Side-chain substitutions in a minibinder against a Chloroflexus ATPase domain protein

The target is a histidine kinase/HSP90-like ATPase domain-containing protein from Chloroflexus, and the sequence used may be a single domain of it. The site lies on helices, where several arginines and a glutamate accompany small or nonpolar residues such as alanine, threonine and leucine.

Target sequence: MKHIQTQKITVSNDADLILLRQILRQSTRTMGFSPAKQARITAAISEVLRACIAHFCTNDVSIHCEDNNHTHALVIECDTDGETYHRVANQPSVQTAYQLIDDVKVKSSPFGYHIEFRIGVA

Starting minibinder, 87 residues: QRVILATLAPDGDEDDPSDWDPRIVPLAEAEDIAQELADAGLIARFEILLLDENMEPYDYNRFAFENGDPRLVARIDPETGRPIPIQ

Folding the sequences together gives this model.
Amino acid sequence: MKHIQTQKITVSNDADLILLRQILRQSTRTMGFSPAKQARITAAISEVLRACIAHFCTNDVSIHCEDNNHTHALVIECDTDGETYHRVANQPSVQTAYQLIDDVKVKSSPFGYHIEFRIGVA
Amino acid sequence: QRVILATLAPDGDEDDPSDWDPRIVPLAEAEDIAQELADAGLIARFEILLLDENMEPYDYNRFAFENGDPRLVARIDPETGRPIPIQ
Repeated sequence: MKHIQTQKITVSNDADLILLRQILRQSTRTMGFSPAKQARITAAISEVLRACIAHFCTNDVSIHCEDNNHTHALVIECDTDGETYHRVANQPSVQTAYQLIDDVKVKSSPFGYHIEFRIGVA
Repeated sequence: QRVILATLAPDGDEDDPSDWDPRIVPLAEAEDIAQELADAGLIARFEILLLDENMEPYDYNRFAFENGDPRLVARIDPETGRPIPIQ
């Protein structure tokens, strides 16, 4: 069973998106996702973050794996501000990105939104 | 309706998956978007990944620009990622 180390990245511009894409491709490959699923996950997360940086938002992204007796999943967590979240969430490309991911949970806070993407290795 | 359009710069390595820049666009617009990027000199190749009702990949095609026109050059095996010649 393949594991990844927790990785954290701040994404605020196009150069950060390139690095994020590289981390996502490496992480999904290491965890054993098919190449097509690697592309799907990378595209979904990239689209969400691309939309956020178009509104000049800095996003803290955490990427880790969750592995226990019943779960082997890639977990990606993003923190973004509330103004950016509301502008981004209704864009058709972002809604499609959410549909590409198995499990998306959104929590609000006084400082913005925490979005959790969870994708099981299957 | 929507598809993954992945593009590759003229100096990009088509064998390096991280060199492809993915976007989510309407299927009806995907080739026009790729054409605009190619006309601007920003890409040399693109891929279109179709998704079924369960958002699972079922068609994965690679195109290259030849004399300014897109040509289907390979299907991509979704399990291996390997280009397969056109049949």

All structures and effects described here are computed predictions, and none has been confirmed by experiment. Each candidate makes one substitution in the binder and is compared with the current lead, the best design up to that point, beginning with the starting sequence.

1. What does p.Asp21Glu do to binding? It is predicted to impair it, so the starting design stays in place. Binder Asp21, on the second strand, forms salt bridges with target Arg21 and Arg50. Glutamate keeps the bridge to Arg50 but only rests against Arg21, and binder Ser18 loses its backbone hydrogen bond to that arginine. The charge is unchanged, so the extra methylene may place the carboxylate less well between the two arginines.

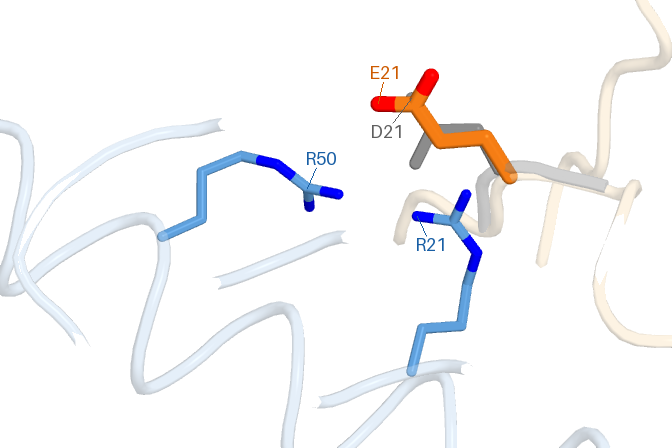
Close-up of p.Asp21Glu, with the old side chain in gray, the new one in orange, and target Arg21 and Arg50 in blue. The close-ups each come from a single predicted structure, whose polar contacts are dashed; some don't hold up in repeat predictions, and the text doesn't count them.

2. How would you characterise the effect of p.Asp32Ala? Favourable: predicted binding improves, and this candidate becomes the current lead. Position 32 lies in the binder's first helix, where neither residue makes a lasting contact with the target, so contacts do not explain the gain. Alanine generally suits a helix better than aspartate and may support the binder's own fold.

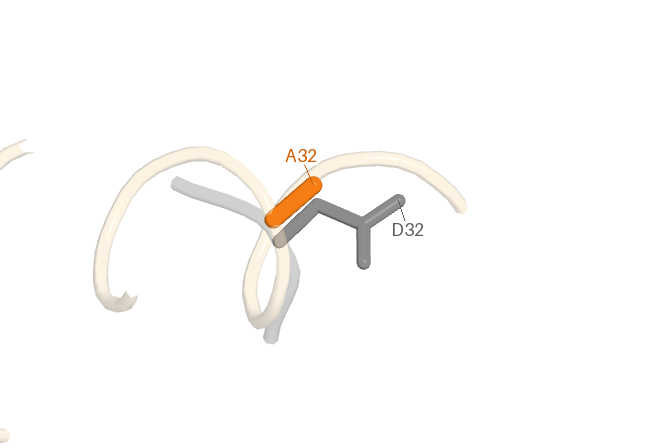
Close-up of p.Asp32Ala, with no target residue near enough to be drawn.

3. Tighter or looser binding after p.Asp21Arg? Neither, really, in the prediction, and aspartate is kept. The new arginine gives up both salt bridges and lies against target Arg21, bringing like charges together. Binder Ser18 loses its hydrogen bond to that residue but gains contact with target Arg25. The contacts do not explain why a charge reversal is tolerated when glutamate is not, but the salt bridges appear dispensable.

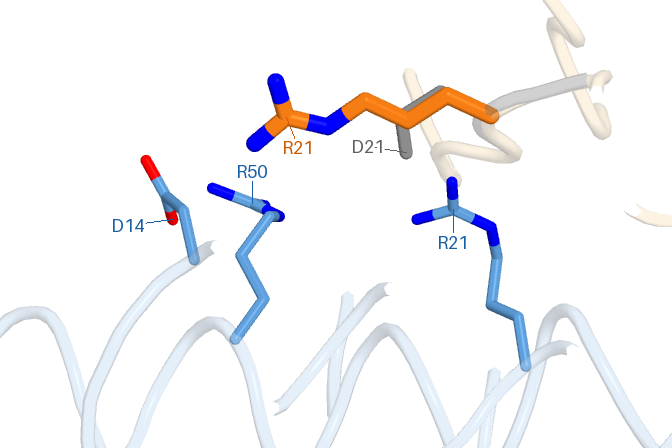
Close-up of p.Asp21Arg with target Asp14, Arg21 and Arg50.

4. What happens to binding with p.Arg23Ile? The modelled binding weakens, and the substitution is dropped. Binder Arg23, on the second strand, lies against target Arg50 despite their shared charge. Isoleucine touches target Arg21 instead, and nearby contacts rearrange: binder Asp16 gains a salt bridge to target Arg29, while binder Ser18 loses its hydrogen bond. Arginine may help hold this stretch in a better arrangement, outweighing any repulsion.

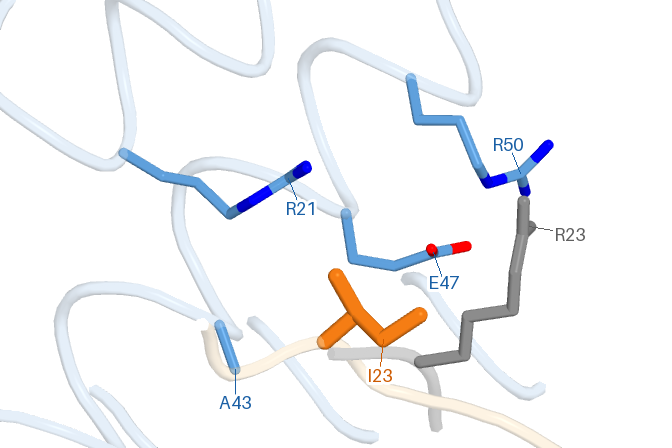
Close-up of p.Arg23Ile with target Arg21, Ala43, Glu47 and Arg50.

5. What is the effect of p.Pro78Trp? Strongly unfavourable: predicted binding suffers badly, and proline stays. Binder Pro78 sits in a loop whose main chain hydrogen bonds to that of target Ala36. With tryptophan, the binder cannot be placed reliably on the target, so there are no new contacts to interpret. Losing proline's rigid ring, adding bulk, or both may disturb the loop.

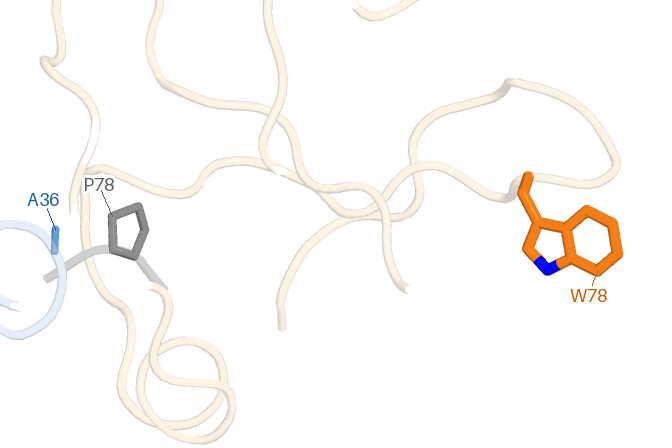
Close-up of p.Pro78Trp, laid onto the earlier design's pose, with target Ala36.

6. Is binding tighter or looser after p.Ile24Arg? Far looser, by prediction, so the current lead stands. Binder Ile24, on the second strand, nestles among target Glu47, Ser93, Thr96 and Ala97 and makes a backbone hydrogen bond to Glu47. The arginine variant has no trustworthy modelled position. Although Glu47 offers an opposite charge, this space probably suits a compact nonpolar group better than a long, charged one.

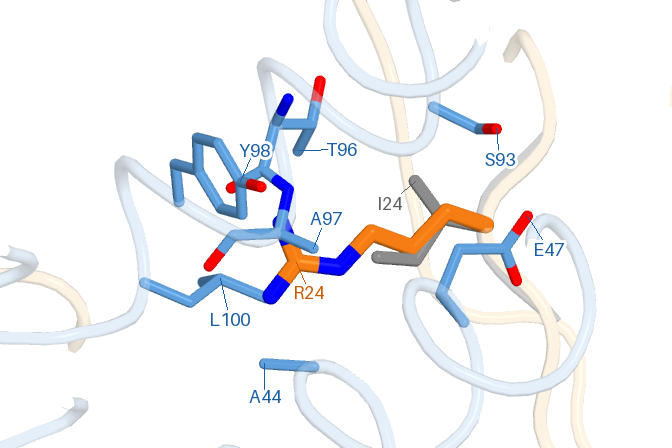
Close-up of p.Ile24Arg, laid onto the earlier design's pose, with target residues including Glu47, Ser93, Thr96 and Ala97.

7. What does p.Arg23Glu do to binding? It severely impairs predicted binding and is set aside. On paper, glutamate turns the like-charge contact between binder Arg23 and target Arg50 into an attraction, yet the arrangement of the complex becomes uncertain. Together with the isoleucine result, this suggests that arginine contributes something here that simple charge matching misses.

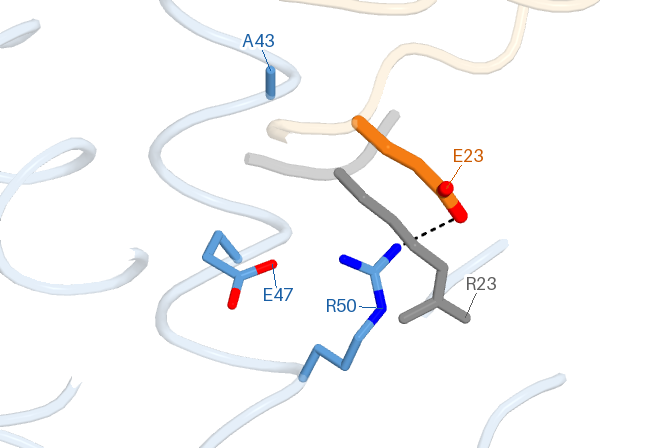
Close-up of p.Arg23Glu with target Ala43, Glu47 and Arg50.

8. How would you describe the effect of p.Tyr60Trp? Strongly favourable: computed binding improves greatly, making this the current lead. Binder Tyr60, on the fourth strand, has no consistent contact with the target, whereas tryptophan reaches target Pro35 and Ala36. Elsewhere, binder Ser18 gains contact with target Arg25, and binder Arg23 stops resting on target Arg50. The larger indole ring plausibly helps by covering a nonpolar patch that tyrosine leaves open.

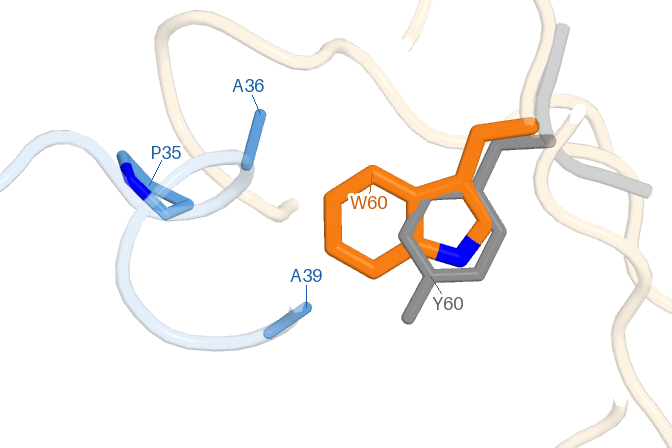
Close-up of p.Tyr60Trp with target Pro35, Ala36 and Ala39.

9. Tighter or looser with p.Arg2Tyr? Neither, as modelled, so arginine remains. Binder Arg2, on the first strand, lies across target Pro92 and Thr96. Tyrosine keeps both contacts and adds target Ser93, suggesting that the positive charge is not needed and the added contact is worth little.

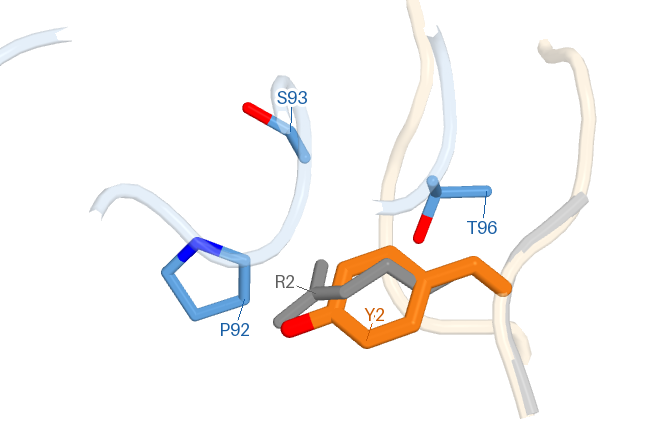
Close-up of p.Arg2Tyr with target Pro92, Ser93 and Thr96.

10. How does binding respond to p.Arg2Trp? No real effect is predicted, and the current lead is unchanged. Tryptophan also adds target Ser93 to the Pro92 and Thr96 contacts, while binder Ile24 trades Ser93 for target Ala43 and Leu100. A large ring seems to bring no advantage on a surface that arginine already reaches.

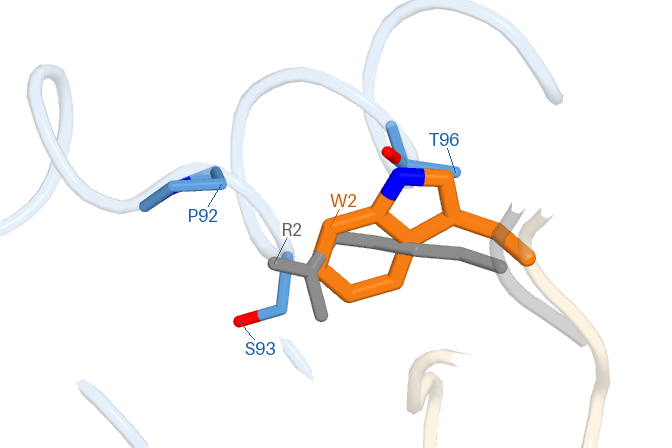
Close-up of p.Arg2Trp with target Pro92, Ser93 and Thr96.

11. What is the effect of p.Met55Ser? Neutral: predicted binding is essentially unaltered, and methionine is retained. Binder Met55 extends from a loop onto target Gln99 and Leu100. Serine keeps the Leu100 contact, loses Gln99 and shows a backbone hydrogen bond to target Arg40. A long nonpolar side chain appears optional here.

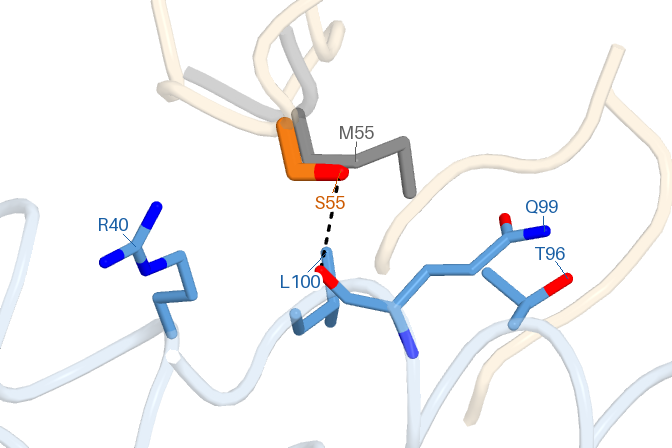
Close-up of p.Met55Ser with target Arg40, Thr96, Gln99 and Leu100.

12. Does p.Pro78Ala tighten or loosen binding? It is predicted to loosen it greatly and is not carried forward. In the current lead, binder Pro78 only grazes target Ser34, Pro35 and Ala36, and alanine still brushes the last two. Farther away, binder Ser18 loses its contacts with target Arg21 and Arg25, and binder Leu51 leaves target Leu100. Since small and large replacements both fare badly, proline probably sets a loop shape that helps seat the whole binder.

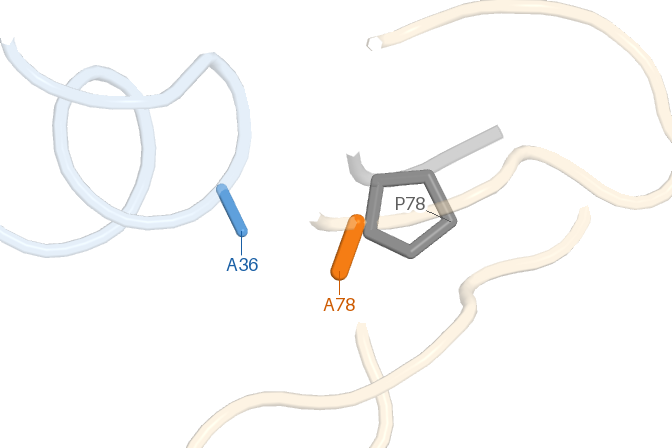
Close-up of p.Pro78Ala with target Ala36.

13. What does p.Pro57Ile do to binding? It improves predicted binding, and this candidate becomes the current lead. At this binder loop position, both proline and isoleucine touch target Ala36 and Arg40, while elsewhere binder Pro22 loses contact with target Arg21. The contacts alone do not explain the gain. Isoleucine may fit more closely against the alanine and the arginine's hydrocarbon stem, or allow the loop to relax.

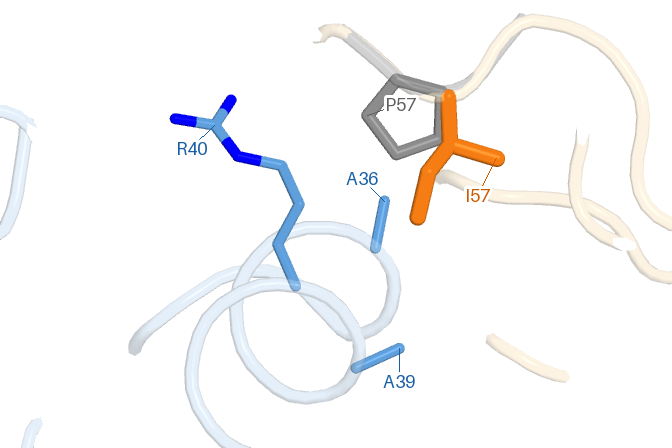
Close-up of p.Pro57Ile with target Ala36, Ala39 and Arg40.

14. How would you characterise p.Leu49Gln? Neutral: modelled binding hardly changes, so leucine stays. From the binder's third strand, either side chain makes only glancing contact with target Ala39. With so little engagement, a polar amide presumably has little to gain or lose.

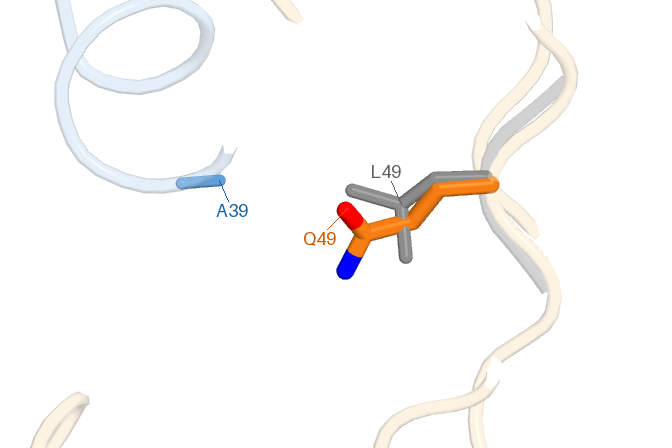
Close-up of p.Leu49Gln with target Ala39.

15. Tighter or looser binding after p.Met55Gly? Neither is predicted, and the current lead holds. Removing the side chain removes the contacts with target Gln99 and Leu100, and binder Pro22 comes away from target Thr42. The backbone hydrogen bond from position 55 to target Arg40 survives, supporting the inference that this side chain contributes little.

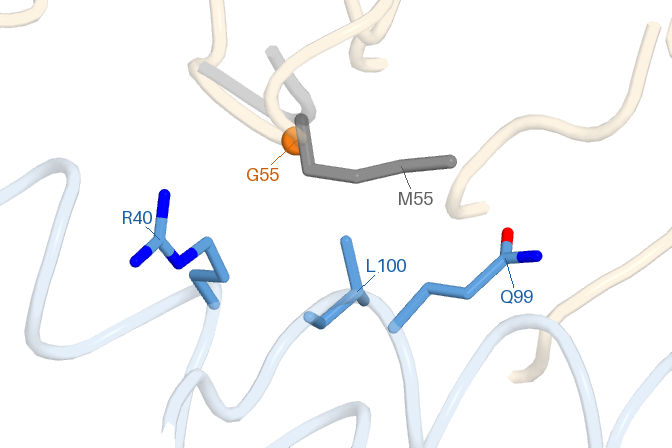
Close-up of p.Met55Gly with target Arg40, Gln99 and Leu100.

16. What happens to binding with p.Arg2Asn? Computed binding stays about the same, and the substitution is not kept. The shorter asparagine loses arginine's contact with target Pro92 but still touches target Thr96 and now hydrogen bonds to it. The changes may offset each other, or this position may simply matter little.

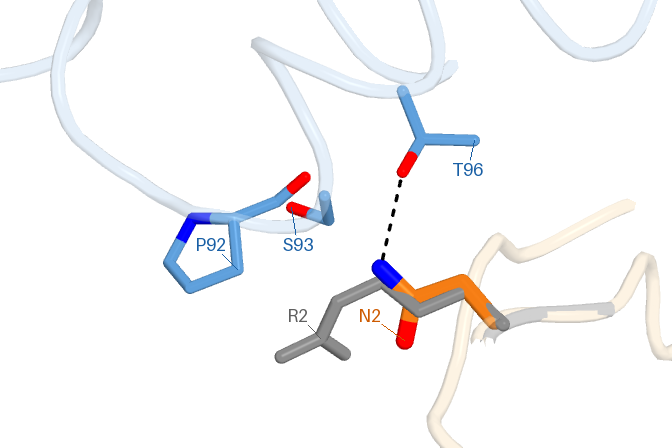
Close-up of p.Arg2Asn with target Pro92, Ser93 and Thr96.

17. What is the effect of p.Met55Leu? Neutral: expected binding is much the same, and methionine remains. Leucine preserves the contacts with target Gln99 and Leu100 and the backbone hydrogen bond to target Arg40, although binder Ile57 no longer touches that arginine. This conservative exchange fits the tolerance seen with serine and glycine.

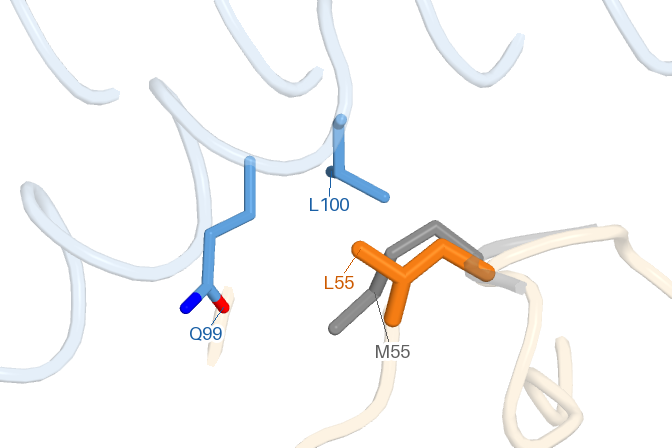
Close-up of p.Met55Leu with target Gln99 and Leu100.

18. Is binding tighter or looser with p.Ser18Leu? Looser, by prediction, so serine is retained. In this binder loop, both residues lie against target Gln22 and Arg25, but leucine lacks serine's backbone hydrogen bond to target Arg21. Binder Trp20 loses its own bond to that arginine, and binder Pro22 exchanges target Thr42 for target Arg21. The bulkier side chain may push the loop out of its hydrogen-bonding position.

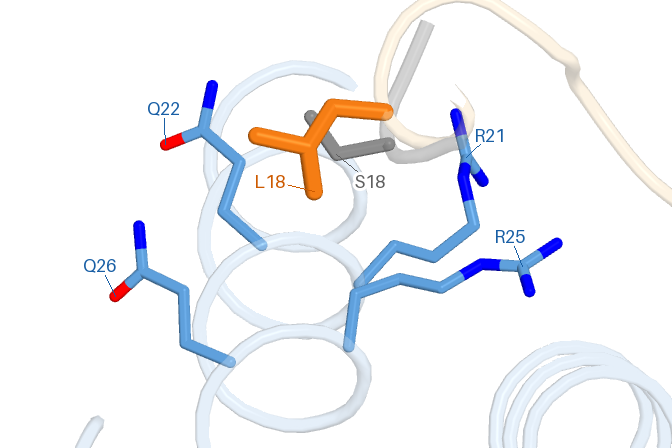
Close-up of p.Ser18Leu with target Arg21, Gln22, Arg25 and Gln26.

The best design overall is candidate 13, which carries p.Asp32Ala/p.Pro57Ile/p.Tyr60Trp. Its interface is modelled with confidence, and its predicted binding is far better than that of the starting design.

Final sequence: QRVILATLAPDGDEDDPSDWDPRIVPLAEAEAIAQELADAGLIARFEILLLDENMEIYDWNRFAFENGDPRLVARIDPETGRPIPIQ

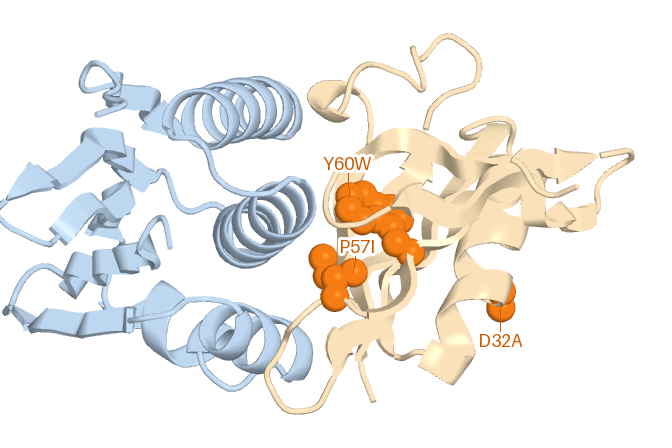
The whole final complex, with the target in pale blue, the binder in pale orange and the side chains that differ from the start as orange spheres.

Against this target, the predictions favour nonpolar side chains on the helix bearing target Pro35, Ala36 and Arg40: above all tryptophan at binder position 60, and also isoleucine at 57. They favour keeping the binder's nonpolar Ile24 among target Glu47, Ser93, Thr96 and Ala97, its small Ser18 beside target Arg21, its Arg23 beside target Arg50, and its rigid Pro78. Away from the interface, alanine is preferred to aspartate at binder position 32.

Binder positions 2, 49 and 55 accept every replacement tried, without predicted gain, and position 21 accepts aspartate or arginine but does worse with glutamate. The predictions argue against a bulky leucine at 18, a long charged residue at 24, replacing Pro78 because its contacts look slight, and removing Arg23 merely because it faces a like charge.